The target was the zinc finger DksA/TraR C4-type domain-containing protein from an unclassified Helicobacter.

Target sequence: MRHLEILKLGDVLNERLKHLEGISLAQTRHIKELNGQDIRDNADAVFLRSQIRLETSVLEKYHTEISEIKNSLKKIETKIYGVCEMCDDDISIERLRLKPHAKYCTSCRTIYEDHKSKEEL

Starting nanobody, numbered sequentially along the chain: QVQLVESGGGLVQAGGSLRLSCAASESSISDYAMGWFRQAPGPEREFVATITADGDDTYYRNSVKGRFTISRDNAKNTVYLQMNNMKPEDTAVYYCAAWDPSRLSINDEDDYWGQGTQVTVSS

A model of the two together, with the target as the first chain:
Amino acid sequence: MRHLEILKLGDVLNERLKHLEGISLAQTRHIKELNGQDIRDNADAVFLRSQIRLETSVLEKYHTEISEIKNSLKKIETKIYGVCEMCDDDISIERLRLKPHAKYCTSCRTIYEDHKSKEEL
Amino acid sequence: QVQLVESGGGLVQAGGSLRLSCAASESSISDYAMGWFRQAPGPEREFVATITADGDDTYYRNSVKGRFTISRDNAKNTVYLQMNNMKPEDTAVYYCAAWDPSRLSINDEDDYWGQGTQVTVSS
């Protein structure tokens, strides 16, 4: 039953959210520690700045996924999860299991991708 | 137990506006997510707009986005649907619903529904 499968996805998303929030806090602390290190020469400064930029980029990806999960959970709570934002049809459960934050059904996703490519020309 | 009563339906010309109201009684709606659903001739009832209990987030069916606005006034225990630039395809019976988002049921048996109000858009 579609409703039951959506609730199961909600449980998976909640567990993923807890995990991401935990590692995001840990990564934030680590970046703070890196920023506080004493730098003794130019080679150390270049390496440290490079490491901070990499870890900040990873942290930004965690925050993006956290935001996506929170939005999807709100859609479940408001009974609109899994509705295609282009055609209003249901997005298949199979697609939602693979891409829980999908905004479009498969056919509308194709149309969206084609439009974005042409718009950038 | 929440009792919901819709009002504001009727006949409107294409391009016109209507404002639906859903007055709740017996209980406060402050802890409930709310929504408007509609049923045209046919077996399926479709969502139109939903709003979170705190009112911070609203969601719309794509075909009504930009034309319809859901809002809530917890002091008046009422949820509204402002419908602008109406089209013949908006013709349906509109239902107000309330549910506890923290206790979603498998079969939606704990949801509260109004009796519906007819909206008819003539060309």

All structures and binding changes were computed predictions, not measurements.

## Mutant 1: D57Q

Binder residue D57, in CDR2, lay against target K74 and formed a salt bridge with it. One would have expected the D57Q mutant to bind about as tightly as the starting design, which remained the current lead. Q57 kept the packing without the salt bridge, suggesting that the charge pair contributed little.

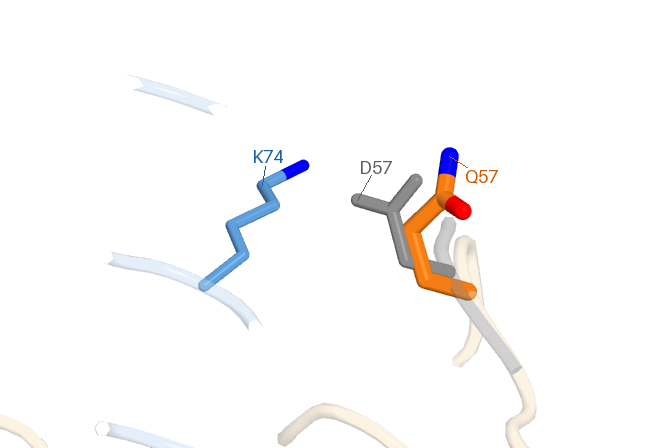
D57Q beside target K74, with the old side chain gray, the new one orange and target residues blue. Only one of the repeated predictions is pictured each time, with dashes for its possible hydrogen bonds; the text follows the consensus of the predictions, so the two can differ.

## Mutant 2: Y59F

Y59, also in CDR2, packed against target K74, K75, T78 and I80. Predicted affinity increased following Y59F, and the mutant became the current lead. F59 touched the same residues, so the contacts alone did not explain the gain. A ring without a hydroxyl may have better suited the nonpolar surface of isoleucine and the lysine stems.

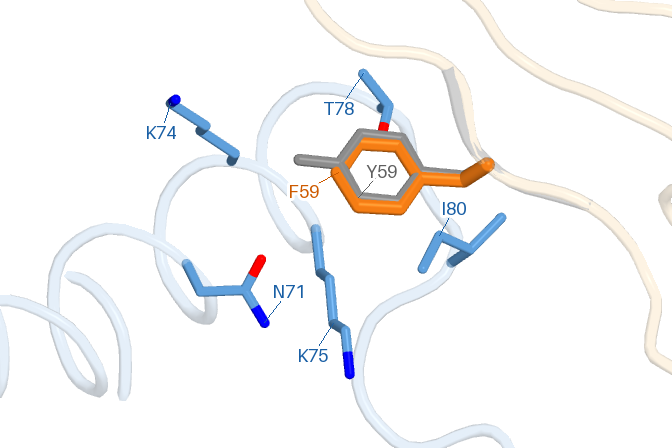
Y59F with target N71, K74, K75, T78 and I80.

## Mutant 3: F59Q

F59Q replaced that ring, which covered target K74, K75, T78 and I80, with an amide. According to the prediction, the mutant bound far worse than the current lead. No reliable complex emerged, probably because flexible, polar glutamine could not supply a broad hydrophobic face.

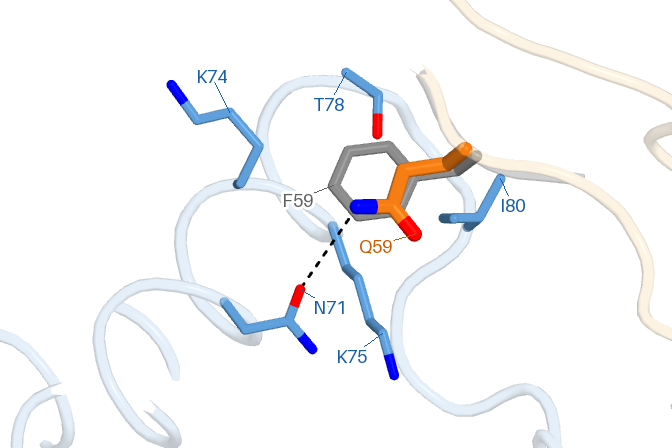
F59Q with target N71, K74, K75, T78 and I80.

## Mutant 4: L104D/D108S

In CDR3, L104 rested on target L7 and I76, while D108 paired with target K79. Together, L104D/D108S produced essentially no change in modelled binding, and the current lead was retained. D104 only grazed L7, and S108 only grazed K79, while the binder's T50 shifted its hydrogen bond from the backbone of target T78 to the side chain. Both original contacts appeared dispensable, perhaps because binder D111 still paired with K79.

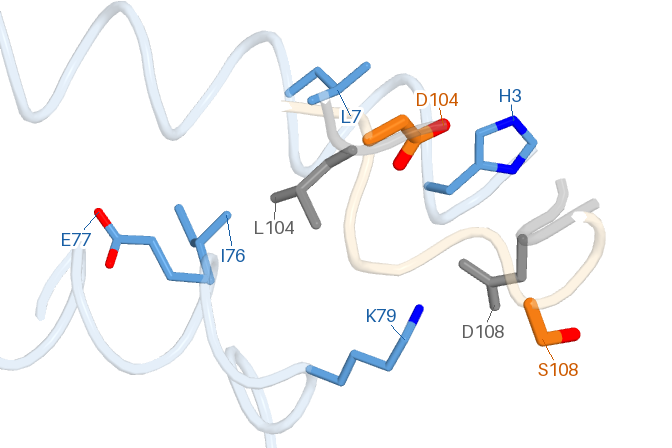
L104D/D108S with target H3, L7, I76, E77 and K79.

## Mutant 5: T50N

T50, in CDR2, packed against target T78 and hydrogen-bonded to its backbone. The T50N mutant was expected to bind far more weakly than the current lead. N50 preserved both interactions, although the binder's F47 lost target V83 and its L104 gained target K79. These shifts did not clearly explain the drop, but a larger, more polar side chain may have fitted poorly.

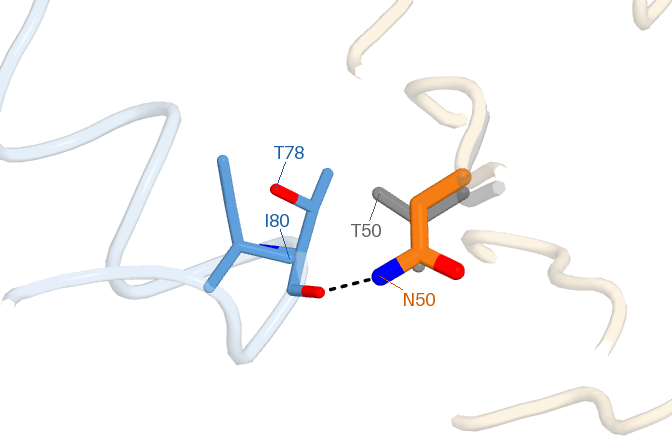
T50N with target T78 and I80.

## Mutant 6: T50Q/W99F

T50Q/W99F changed both T50, on target T78, and the CDR3 tryptophan that covered target T78 and K79 and hydrogen-bonded to the backbone of E77. Computed affinity fell steeply relative to the current lead, and no dependable binding arrangement was found. Glutamine may have crowded position 50, and phenylalanine lacked the indole hydrogen-bond donor, but their effects could not be separated.

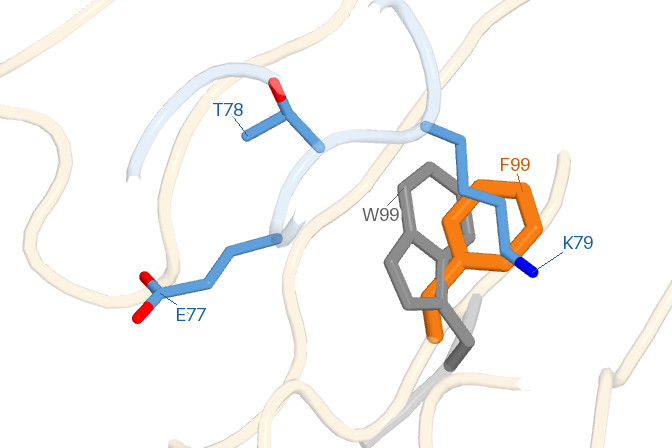
W99F, with the mutant laid onto the earlier design's pose, beside target E77, T78 and K79.

## Mutant 7: P101Q

P101, in CDR3, sat against target E77. The prediction had the P101Q mutant binding worse than the current lead. Q101 still reached E77, and binder R61 gained a hydrogen bond to the backbone of target D88, but binder D57 and F59 lost their packing on target K74 and K75, respectively. Proline's rigidity may have helped seat the binder.

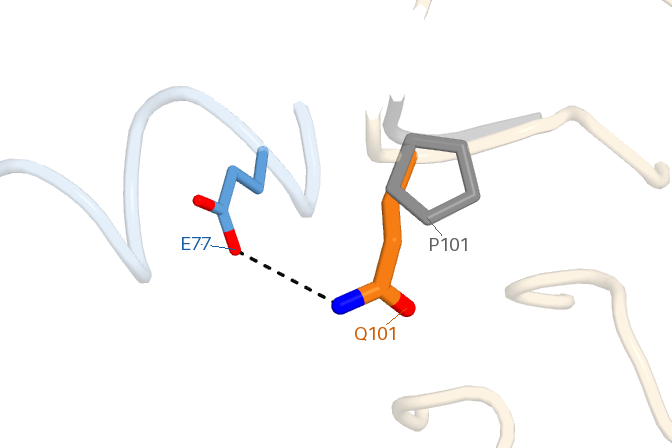
P101Q beside target E77.

## Mutant 8: P101I/S105G

P101I/S105G altered the proline on target E77 and a CDR3 serine that brushed target L7. The result was a predicted loss of binding against the current lead. I101 packed on E77, and G105 skimmed target H3 and L7. Binder T52 and A53 gained contacts with E77, whereas L104 left L7. Removing proline and adding glycine could each have loosened the loop.

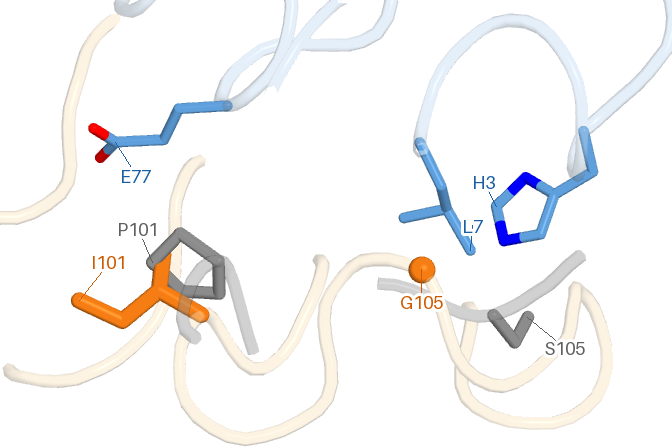
P101I/S105G with target H3, L7 and E77.

## Mutant 9: L104Y/D111Y

L104 contacted target L7 and I76, and D111, also in CDR3, formed a salt bridge with target K79. One would have expected L104Y/D111Y to bind much more weakly than the current lead. The mutant could not be placed on the target with confidence. Since position 104 had tolerated aspartate, the likelier causes were added bulk or the loss of D111's charge.

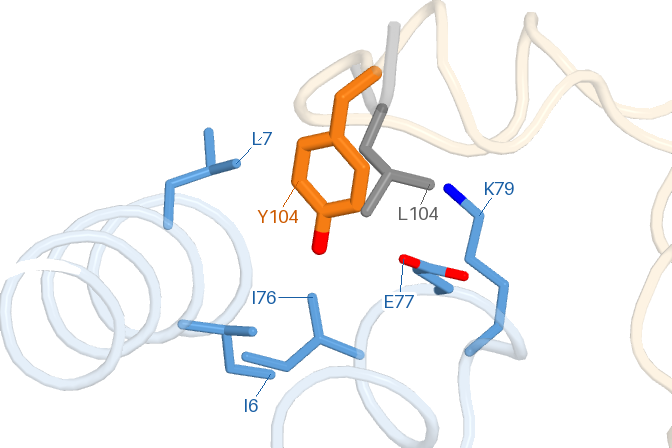
L104Y with target I6, L7, I76, E77 and K79.

## Mutant 10: W99E/I106Q

W99 spanned target E77 to K79, while I106, in CDR3, packed on target L4 and hydrogen-bonded through its backbone to target H3. Following W99E/I106Q, modelled affinity dropped far below that of the current lead, with no credible complex. Both substitutions removed hydrophobic surface, and glutamate might also have been repelled by E77.

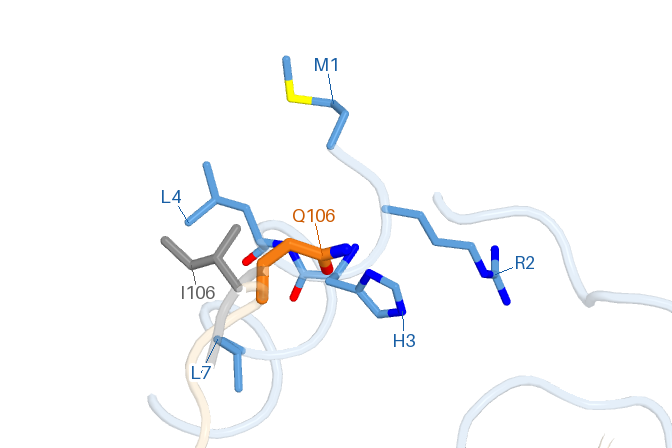
I106Q, with the mutant laid onto the earlier design's pose, beside target M1, R2, H3, L4 and L7.

## Mutant 11: W99H/L104H

W99H/L104H put histidine in place of the tryptophan over target E77 to K79 and the leucine on target L7 and I76. The mutant was predicted to bind far worse than the current lead, and its placement was uncertain. Histidine could donate a hydrogen bond but offered less surface than tryptophan. Every mutant lacking W99 had fared badly, implicating that residue, although each carried a second substitution.

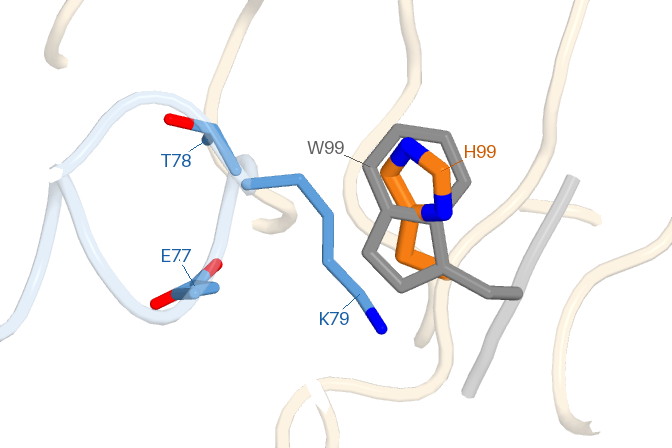
W99H with target E77, T78 and K79.

## Mutant 12: T50V

T50V exchanged the hydroxyl of T50, which hydrogen-bonded to the backbone of target T78, for a methyl group. It brought an improvement in computed binding, and the mutant became the current lead. V50 gave up the hydrogen bond but packed on target I80 as well as T78, while binder F59 lost touch with T78. Set beside the asparagine result, this suggested a site suited to a compact, nonpolar side chain.

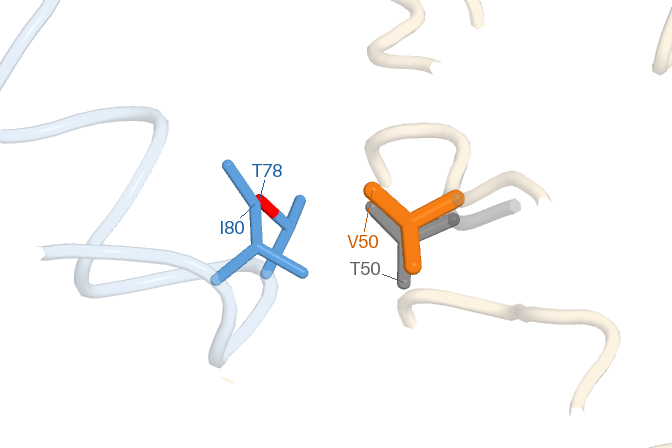
T50V with target T78 and I80.

## Mutant 13: F59L

F59 now packed against target K74, K75 and I80. The F59L mutant was expected to bind far more weakly than the current lead, and it yielded no trustworthy complex. With leucine faring as poorly as glutamine, hydrophobicity alone seemed insufficient. The size and flatness of an aromatic ring probably mattered.

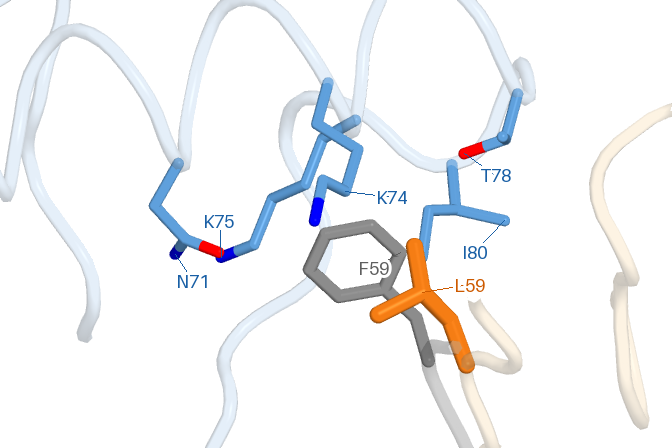
F59L with target N71, K74, K75, T78 and I80.

## Mutant 14: D57Y/N107Q

D57 held its salt bridge to target K74, and N107, in CDR3, made only a glancing contact with target H3. Predicted affinity rose following D57Y/N107Q, making this the current lead. Y57 packed on K74 without a charge pair, Q107 made no consistent target contact, and binder L104 lost target L7. A ring along the lysine stem was a plausible cause, though neither substitution was tested alone.

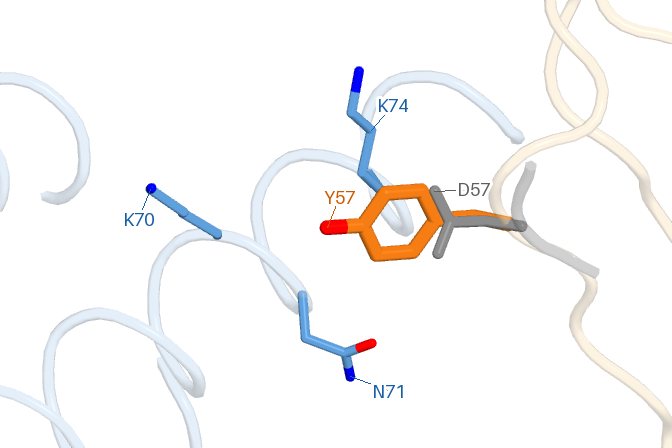
D57Y with target K70, N71 and K74.

## Mutant 15: V50T/Y57E

V50 lay against target T78 and I80, and Y57 against target K74. According to the prediction, V50T/Y57E bound far worse than the current lead. T50 regained its hydrogen bond to the T78 backbone but lost I80, and E57 packed on K74 without forming a salt bridge. Binder F59 traded target N71 for T78. Both substitutions reduced nonpolar surface, and either could have contributed.

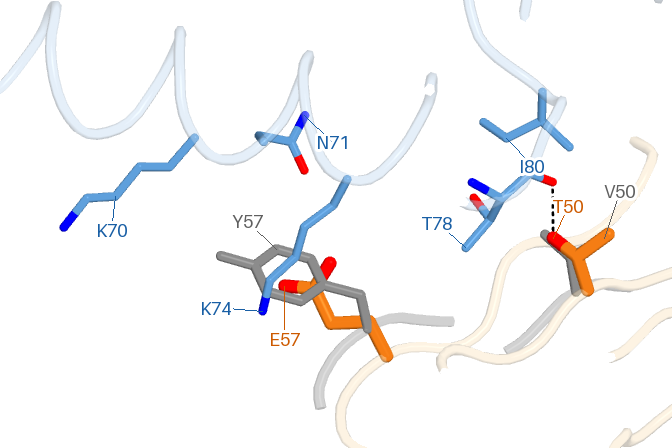
V50T/Y57E with target K70, N71, K74, T78 and I80.

## What the target favored

The best design was mutant 14, carrying T50V/D57Y/Y59F/N107Q. It was predicted to bind far better than the starting nanobody, with moderate confidence in the modelled interface.

Final sequence: QVQLVESGGGLVQAGGSLRLSCAASESSISDYAMGWFRQAPGPEREFVAVITADGDYTFYRNSVKGRFTISRDNAKNTVYLQMNNMKPEDTAVYYCAAWDPSRLSIQDEDDYWGQGTQVTVSS

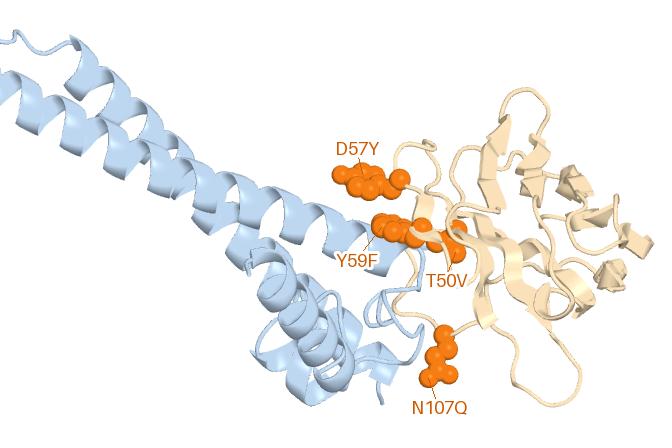
The final complex, with the target pale blue, the binder pale orange and side chains that differ from the start as orange spheres.

The predictions favored nonpolar packing on the target's K74 to I80 stretch. In the binder, that meant a compact hydrophobic residue at position 50, phenylalanine at 59 and possibly an aromatic at 57, where a salt bridge appeared unnecessary. They also favored keeping P101 against target E77 and, on evidence from paired substitutions only, W99 across target E77 to K79.

Binder D108 and D111 both paired with target K79, but D108 appeared expendable, as did the packing of L104. The framework contacts, F47 on target I80 and V83 and R61 to S63 around target E85, M86 and D88, were present in the final design but never tested by substitution. The predictions argued against amides at position 50, nonaromatic residues at 59, smaller replacements for W99, and paired tyrosines at 104 and 111.